# Fitting a minibinder to a NADAR domain-containing protein

The binder covers a mostly helical surface of its target, a NADAR domain-containing protein. At one end lies the target's C-terminus, where aspartates sit beside a methionine and a tyrosine. From there the site runs along a helix bearing tyrosines, leucines and a lysine, and ends at another helix and its adjoining loop.

Target sequence: MSDYVFFWGHTGDGKSLGKEVFSQWFPASFQADGRIFSTTEQWMMFQKAVLFKDNHTASLILREPDPKKIKALGRKVKNFDEKTWDKYKYAIVLKGNYLKFTQNRKLLQVLLSYEGKTFVEASPYDKVWGIGLRATDKRALTETTWQGENLLGKALTKIANDLKDMY

Starting minibinder, 82 residues: LKESLEAVLRRAEKVYEASDDYEEPAEMLKKRVHEVRAVLAKDPNDKEAQRQLEILQYLLRMILPKILANFTKMRRKHYDEQ

Predicted complex (target, then binder):
Amino acid sequence: MSDYVFFWGHTGDGKSLGKEVFSQWFPASFQADGRIFSTTEQWMMFQKAVLFKDNHTASLILREPDPKKIKALGRKVKNFDEKTWDKYKYAIVLKGNYLKFTQNRKLLQVLLSYEGKTFVEASPYDKVWGIGLRATDKRALTETTWQGENLLGKALTKIANDLKDMY
Amino acid sequence: LKESLEAVLRRAEKVYEASDDYEEPAEMLKKRVHEVRAVLAKDPNDKEAQRQLEILQYLLRMILPKILANFTKMRRKHYDEQ
Repeated sequence: MSDYVFFWGHTGDGKSLGKEVFSQWFPASFQADGRIFSTTEQWMMFQKAVLFKDNHTASLILREPDPKKIKALGRKVKNFDEKTWDKYKYAIVLKGNYLKFTQNRKLLQVLLSYEGKTFVEASPYDKVWGIGLRATDKRALTETTWQGENLLGKALTKIANDLKDMY
Repeated sequence: LKESLEAVLRRAEKVYEASDDYEEPAEMLKKRVHEVRAVLAKDPNDKEAQRQLEILQYLLRMILPKILANFTKMRRKHYDEQ
């Protein structure tokens, strides 16, 4: 029953930065390979399009500021192969979040304020990136009863642990 | 600390030069960071420990871009082999 940090959603209270910064949809500009990305969702979907050589969709994603529309574009990536995506999706998200938090000092401070904790995406809908449960579900308190892989939570936990040793 | 900082860095450098895998050298440096921080927890004014921490953190930040490049390298190699 460890020190979990449950997060879900990209909307804050407008006063101070909180757990909303951990969402793939939270606005956070970062540079990679001569390009600027506005969210890690845009990064992830761009890398998906590149992985499957769908350059047209990759271009559309780069020009789209709305993460909801970016997610829809990602579903239209041509020649998608789930097995290939599953091999690379974690590393892609890990890299995008490394860039997000190392290039945005205020976000880095929020991330490191949870040092020693395990990040958990308490999404009732996402069983890949989250745990498939709301934070208020009793099963969220014990990893063995989670309904999802928590891959975003794992990535954030690794990034926080790595970056605490660098800053 | 039993091992000098220079000895730790030499061991990490040998692993780095022998391998395209930068994660093992990074883990060696992180282990030393934890040891140095334990010294600073007992004596926050230990100047040598402060110096070692600054050096280690700087080196780890310099390795990060190479770790990130490995993600791209592995993806391209896999795709080219198909």

The structures here are computed rather than measured, and every statement about binding is a prediction drawn from a model of the interface. Each trial makes one substitution in the binder and is compared with the baseline, the best design so far.

## The target's C-terminal patch and neighboring helices

Trial 1 makes the substitution V33R in binder helix 2, where valine rests against target D165. In essence, V33R pushes predicted binding sharply downward. The variant has no reliable placement on the target, so its contacts are unknown. Arginine might seem a natural partner for aspartate, but it may be too large for the space valine occupies.

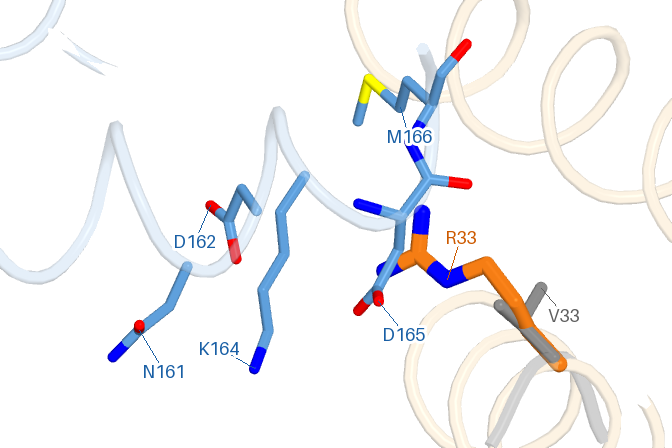
V33R laid onto the baseline pose, with the old side chain in gray, the new one in orange, and target residues including D162, D165 and M166 in blue. Each close-up shows one of several predicted models, with close polar atoms joined by dashes; a bond that most other predictions lack is treated as absent in the text.

Trial 2, L64S, replaces a helix 3 leucine that lies against target Y98 and T102. As far as predicted binding goes, L64S is detrimental. No dependable pose emerges. Serine is short and polar, and probably cannot cover the tyrosine ring as leucine does.

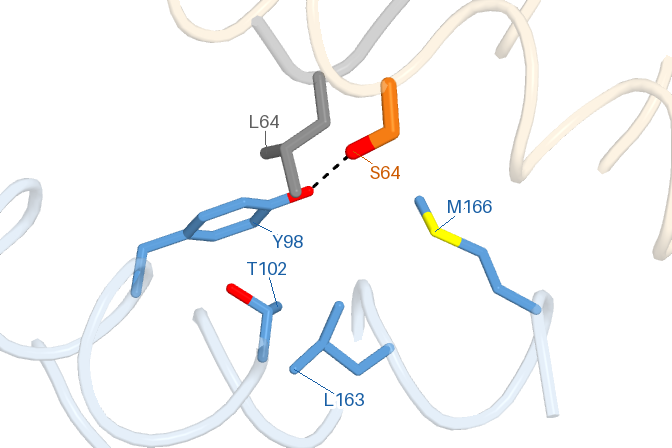
L64S with target Y98, T102, L163 and M166.

Trial 3, R75F, lies farther along helix 3, where arginine hydrogen bonds to target Q47 and touches L51. Predicted binding with R75F holds about level, and the baseline stays. The phenylalanine contacts target Y88 and I92 instead, suggesting that new nonpolar packing roughly repays the loss of arginine's contacts.

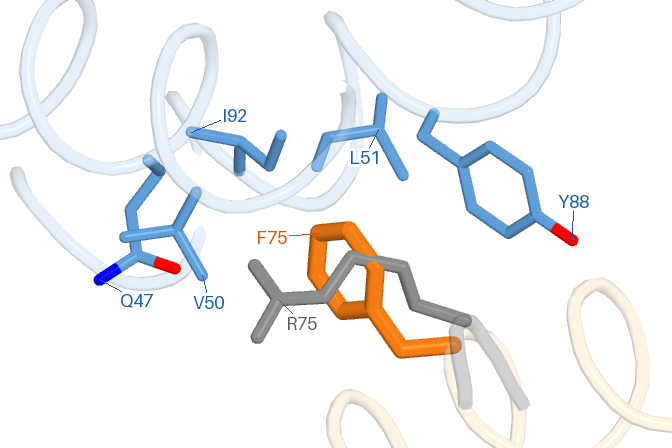
R75F with target Q47, L51, Y88 and I92.

Trial 4, L64N, returns to the leucine beside target Y98 and T102. This variant is predicted to bind less tightly than the baseline, and its position on the target is uncertain. Asparagine is closer to leucine in size than serine is, so the two results together point to a need for nonpolar surface.

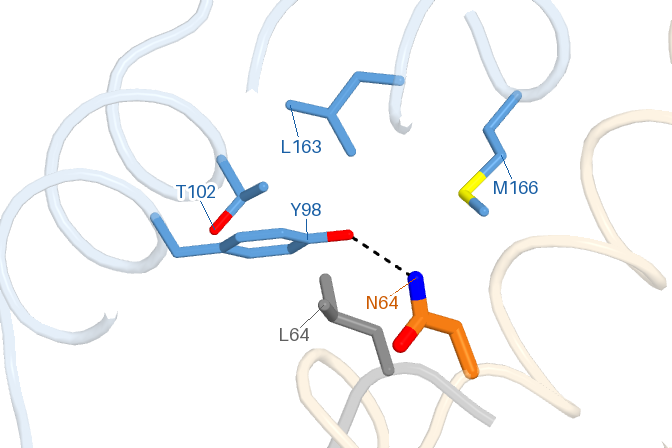
L64N with target Y98, T102, L163 and M166.

Trial 5, Q57Y, changes a helix 3 glutamine that leans on target M166 and Y167. The substitution drives predicted binding far downward, leaving no trustworthy pose. An aromatic ring can suit such neighbors in principle, but here it may not fit where the slimmer, more flexible glutamine does.

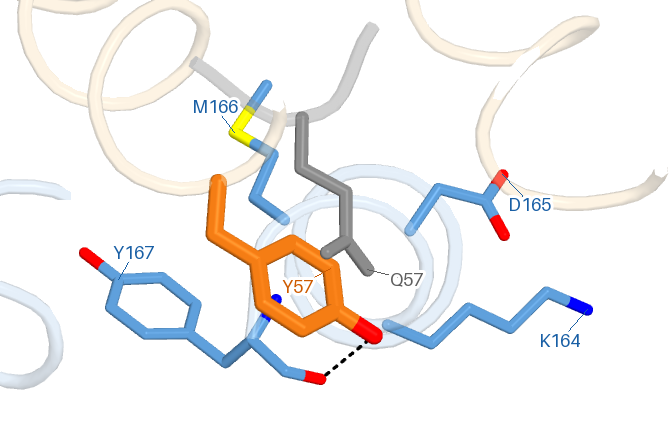
Q57Y with target K164, D165, M166 and Y167.

Trial 6, L60R, replaces the leucine one turn along, which sits against target D165 and M166. For modeled binding, L60R is severely detrimental. The complex cannot be modeled with confidence. Burying a long, charged side chain may cost more than the nearby aspartate can repay.

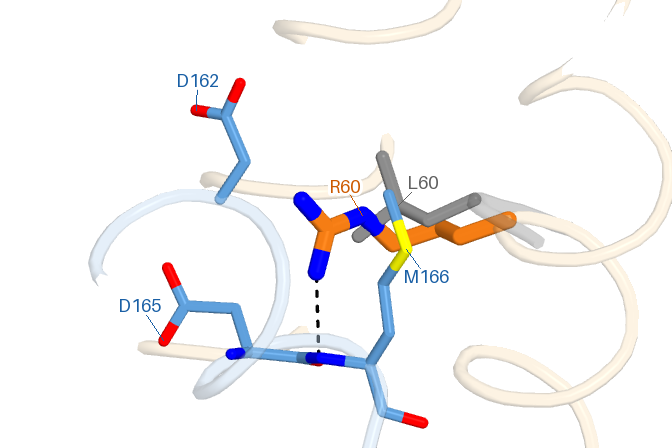
L60R with target D162, D165 and M166.

Trial 7, L60A, puts a methyl side chain in place of that same leucine beside target D165 and M166. Predicted binding with L60A worsens greatly, again without a reliable pose. Alanine adds neither charge nor bulk, so the leucine's own packing appears to matter.

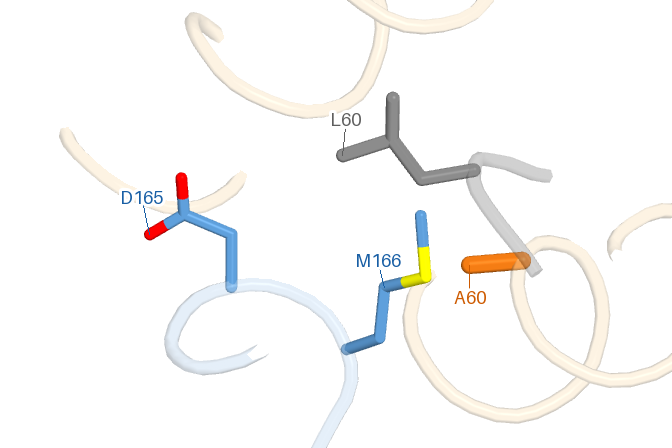
L60A with target D165 and M166.

## The ends and middle of the interface

Trial 8, Y79I, lies near the end of helix 3, where tyrosine touches K53 in a target loop. This variant is predicted to bind more tightly than the baseline and takes its place. Isoleucine nestles against target V50, L51 and K53, and a backbone hydrogen bond to K53 appears. The compact, branched side chain probably lets the helix end settle closer to the loop.

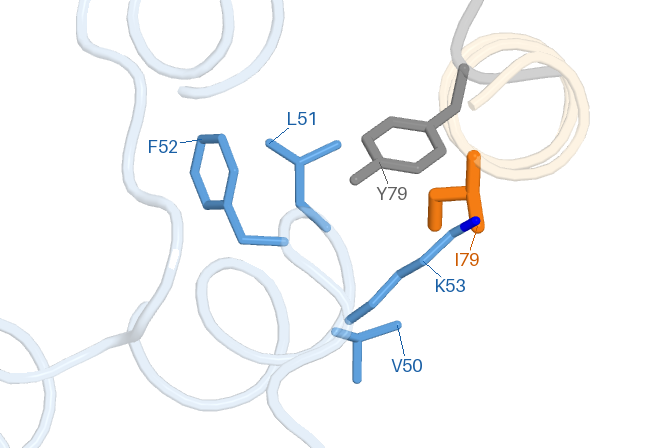
Y79I with target V50, L51, F52 and K53.

Trial 9, V33I, is made on the baseline carrying Y79I and adds one carbon to the valine next to target D165. Put simply, V33I pushes predicted binding steeply downward. No credible pose is available to explain it. Since both arginine and isoleucine are larger than valine, a tight limit on space is a reasonable inference.

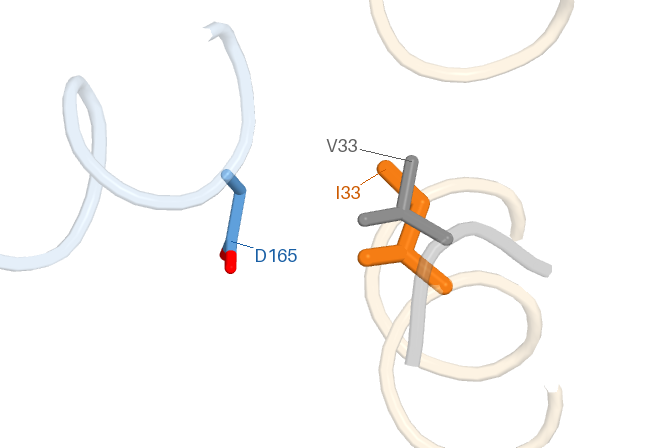
V33I with target D165.

Trial 10, L60D, substitutes aspartate for the leucine contacting target D165 and M166. As far as computed binding goes, L60D is strongly detrimental, and the binder's placement is unresolved. Repulsion from the target's aspartates may contribute. However, positive, small and negative replacements all fare poorly, which points to lost leucine packing as the shared cause.

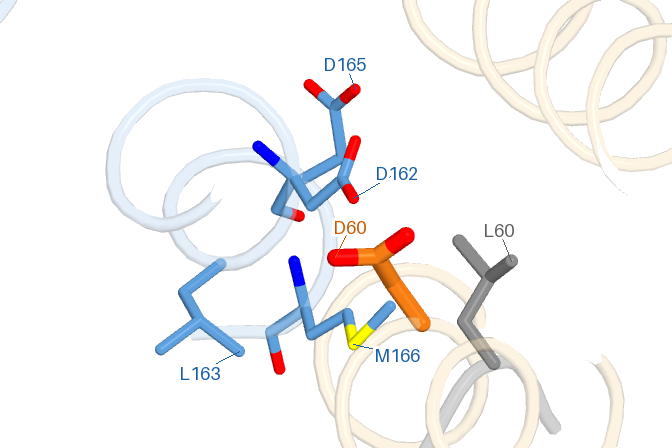
L60D laid onto the baseline pose, with target D162, L163, D165 and M166.

Trial 11, L68W, changes the middle of helix 3, where the baseline's leucine lies against target K95 and Y98. Predicted binding with L68W worsens greatly. Tryptophan touches target K95 and L99 but not Y98. Binder F71 also loses contact with target L94, and binder I79 with target V50, as though the large ring levers the helix out of position.

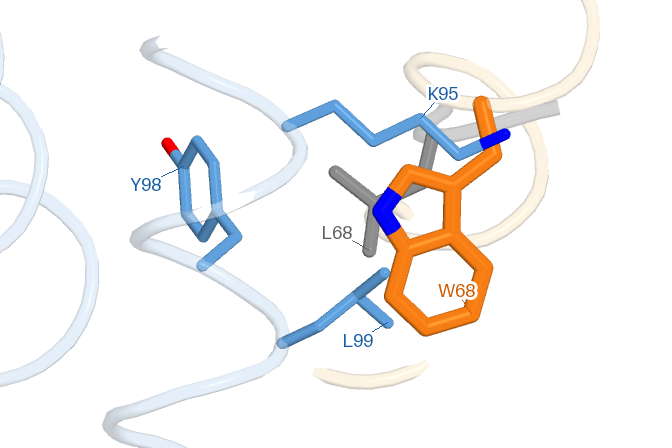
L68W with target K95, Y98 and L99.

Trial 12, H34N, replaces a helix 2 histidine that hydrogen bonds to target D165. The variant is expected to bind less tightly than the baseline. Asparagine only grazes D165, while binder L64 loses a contact with target M166 and binder I79 its packing against target K53. The shorter side chain probably cannot reach far enough to keep the bond.

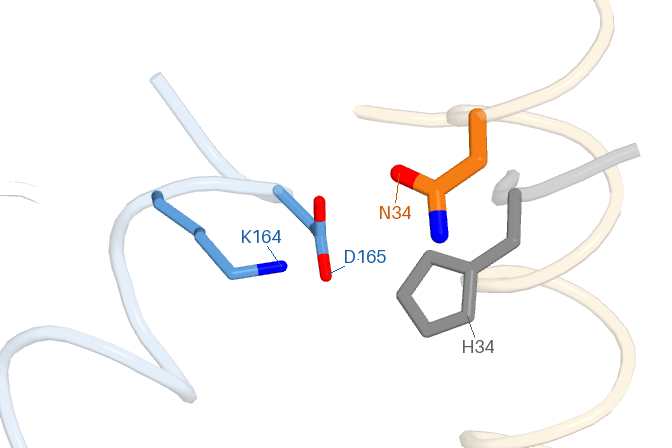
H34N with target K164 and D165.

## The end of helix 3 and the periphery

Trial 13, R75W, revisits the arginine that hydrogen bonds to target Q47 and, in this baseline, touches L51 and Y88. The substitution pushes predicted binding upward and joins Y79I in the baseline. Tryptophan keeps a hydrogen bond to target Q47 while spreading across Y88, A91, I92 and K95. Binder M74 gains contact with target A91, although the backbone bond between binder I79 and target K53 is lost. The indole ring offers both a broad face and an NH donor, which may explain why it helps where phenylalanine is neutral.

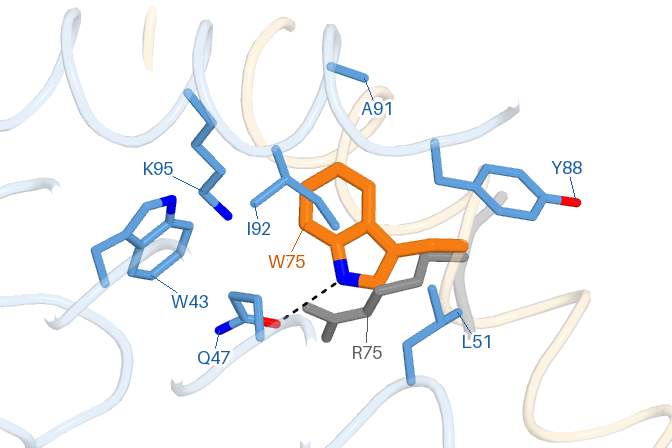
R75W with target Q47, Y88, A91, I92 and K95.

Trial 14, L5F, alters a helix 1 leucine that has no consistent contact with the target. For predicted binding, L5F is beneficial, and it is carried forward. Phenylalanine makes no lasting target contact either. Binder I79 regains its backbone bond to target K53, while binder F71 and M74 lose contact with target K95 and A91, respectively. These mixed changes do not clearly explain the gain, though a shift in the binder's own packing is possible.

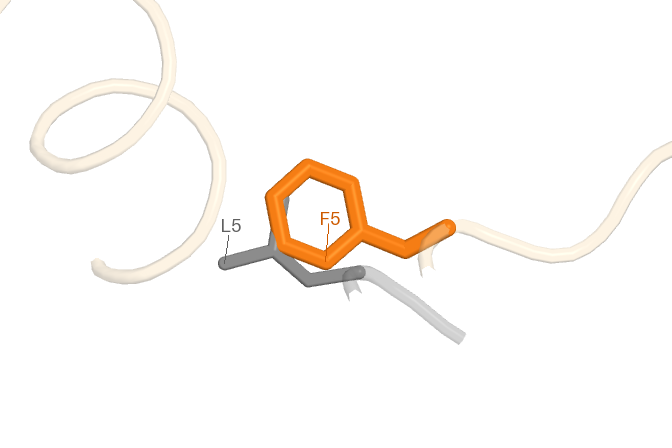
L5F, with no target residue near enough to be drawn.

Trial 15, Q82M, changes the binder's C-terminal residue, a loop glutamine that just brushes target K53. Predicted binding with Q82M worsens. Methionine makes only glancing contact with target L51 and K53. Binder F71 and M74 recover their contacts with target K95 and A91, so the contacts leave the decline unexplained.

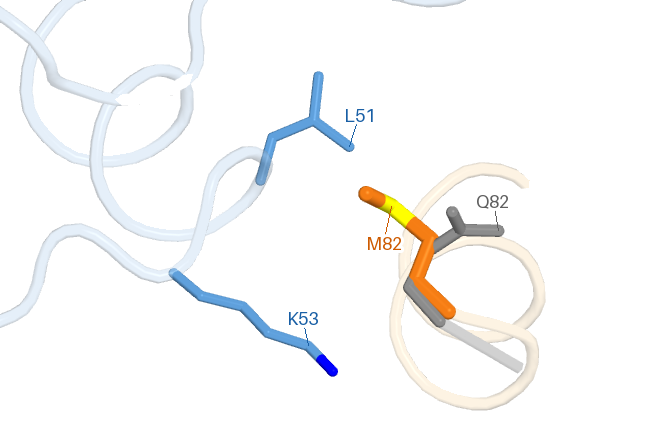
Q82M with target L51 and K53.

Trial 16, I79F, replaces the isoleucine that fits against target V50, L51 and K53 and has a backbone hydrogen bond to K53. This variant is predicted to bind less tightly than the baseline. Phenylalanine still touches target L51 and K53 but loses both V50 and the hydrogen bond. Like the original tyrosine, it seems to be a poorer shape for this spot.

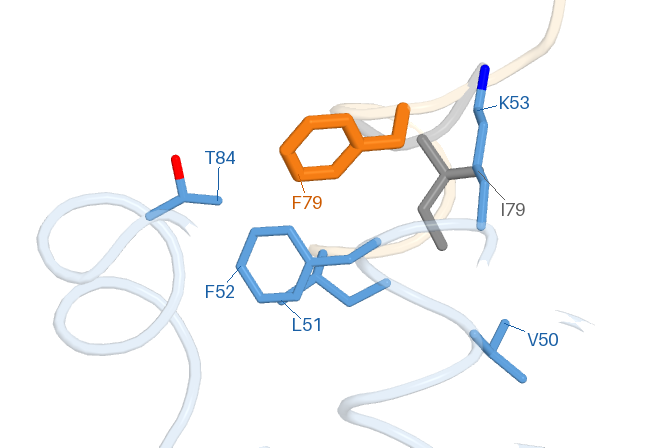
I79F with target V50, L51, F52 and K53.

Trial 17, K30A, replaces a helix 2 lysine that forms a salt bridge with target D162 and rests on D165. In essence, K30A leaves predicted binding where it is, and the baseline keeps its lysine. Alanine retains contact with target D165 without the salt bridge. That ion pair probably contributes little, as is common when water competes for the charges.

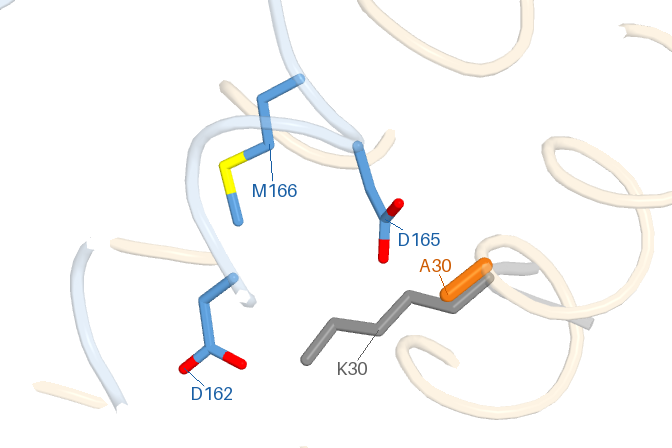
K30A with target D162, D165 and M166.

## The interface as a whole

The best design carries L5F, R75W and Y79I. It is predicted to bind far better than the starting design, and its interface is modeled with confidence.

Final sequence: LKESFEAVLRRAEKVYEASDDYEEPAEMLKKRVHEVRAVLAKDPNDKEAQRQLEILQYLLRMILPKILANFTKMWRKHIDEQ

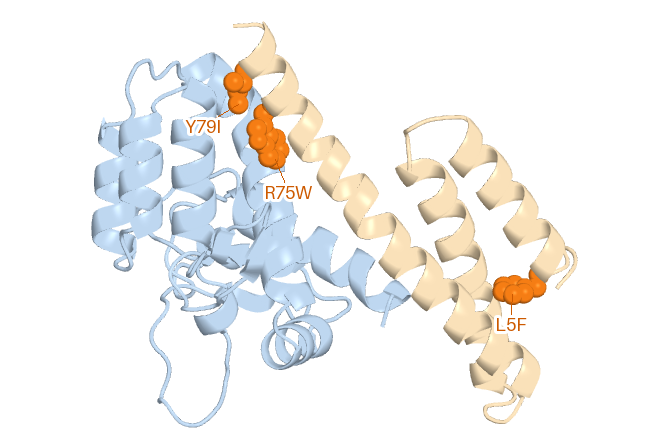
The final complex, with the target in pale blue, the binder in pale orange, and the side chains from L5F, R75W and Y79I as orange spheres.

At the target's C-terminal patch, the predictions favor close fit over added charge. Binder V33 and L60 lie against target D165, and binder Q57 against target M166 and Y167. Every replacement tried at these positions carries a large predicted cost. Binder H34, with its hydrogen bond to target D165, is preferred to asparagine, whereas the salt bridge from binder K30 appears dispensable. Binder R37 and R61 also make polar contacts here, but their importance is untested.

In the middle of the site, the predictions favor leucine at binder positions 64 and 68, both against target Y98. Toward the far end they favor tryptophan at 75, which combines broad packing with a hydrogen bond to target Q47, and branched isoleucine at 79, against target V50, L51 and K53. Phenylalanine at binder position 5 is also favored, apparently indirectly.

The binder changes that the predictions advise against are larger side chains at 33, tyrosine at 57, charged or very small residues at 60, small polar ones at 64, tryptophan at 68, aromatic rings at 79 and methionine at 82.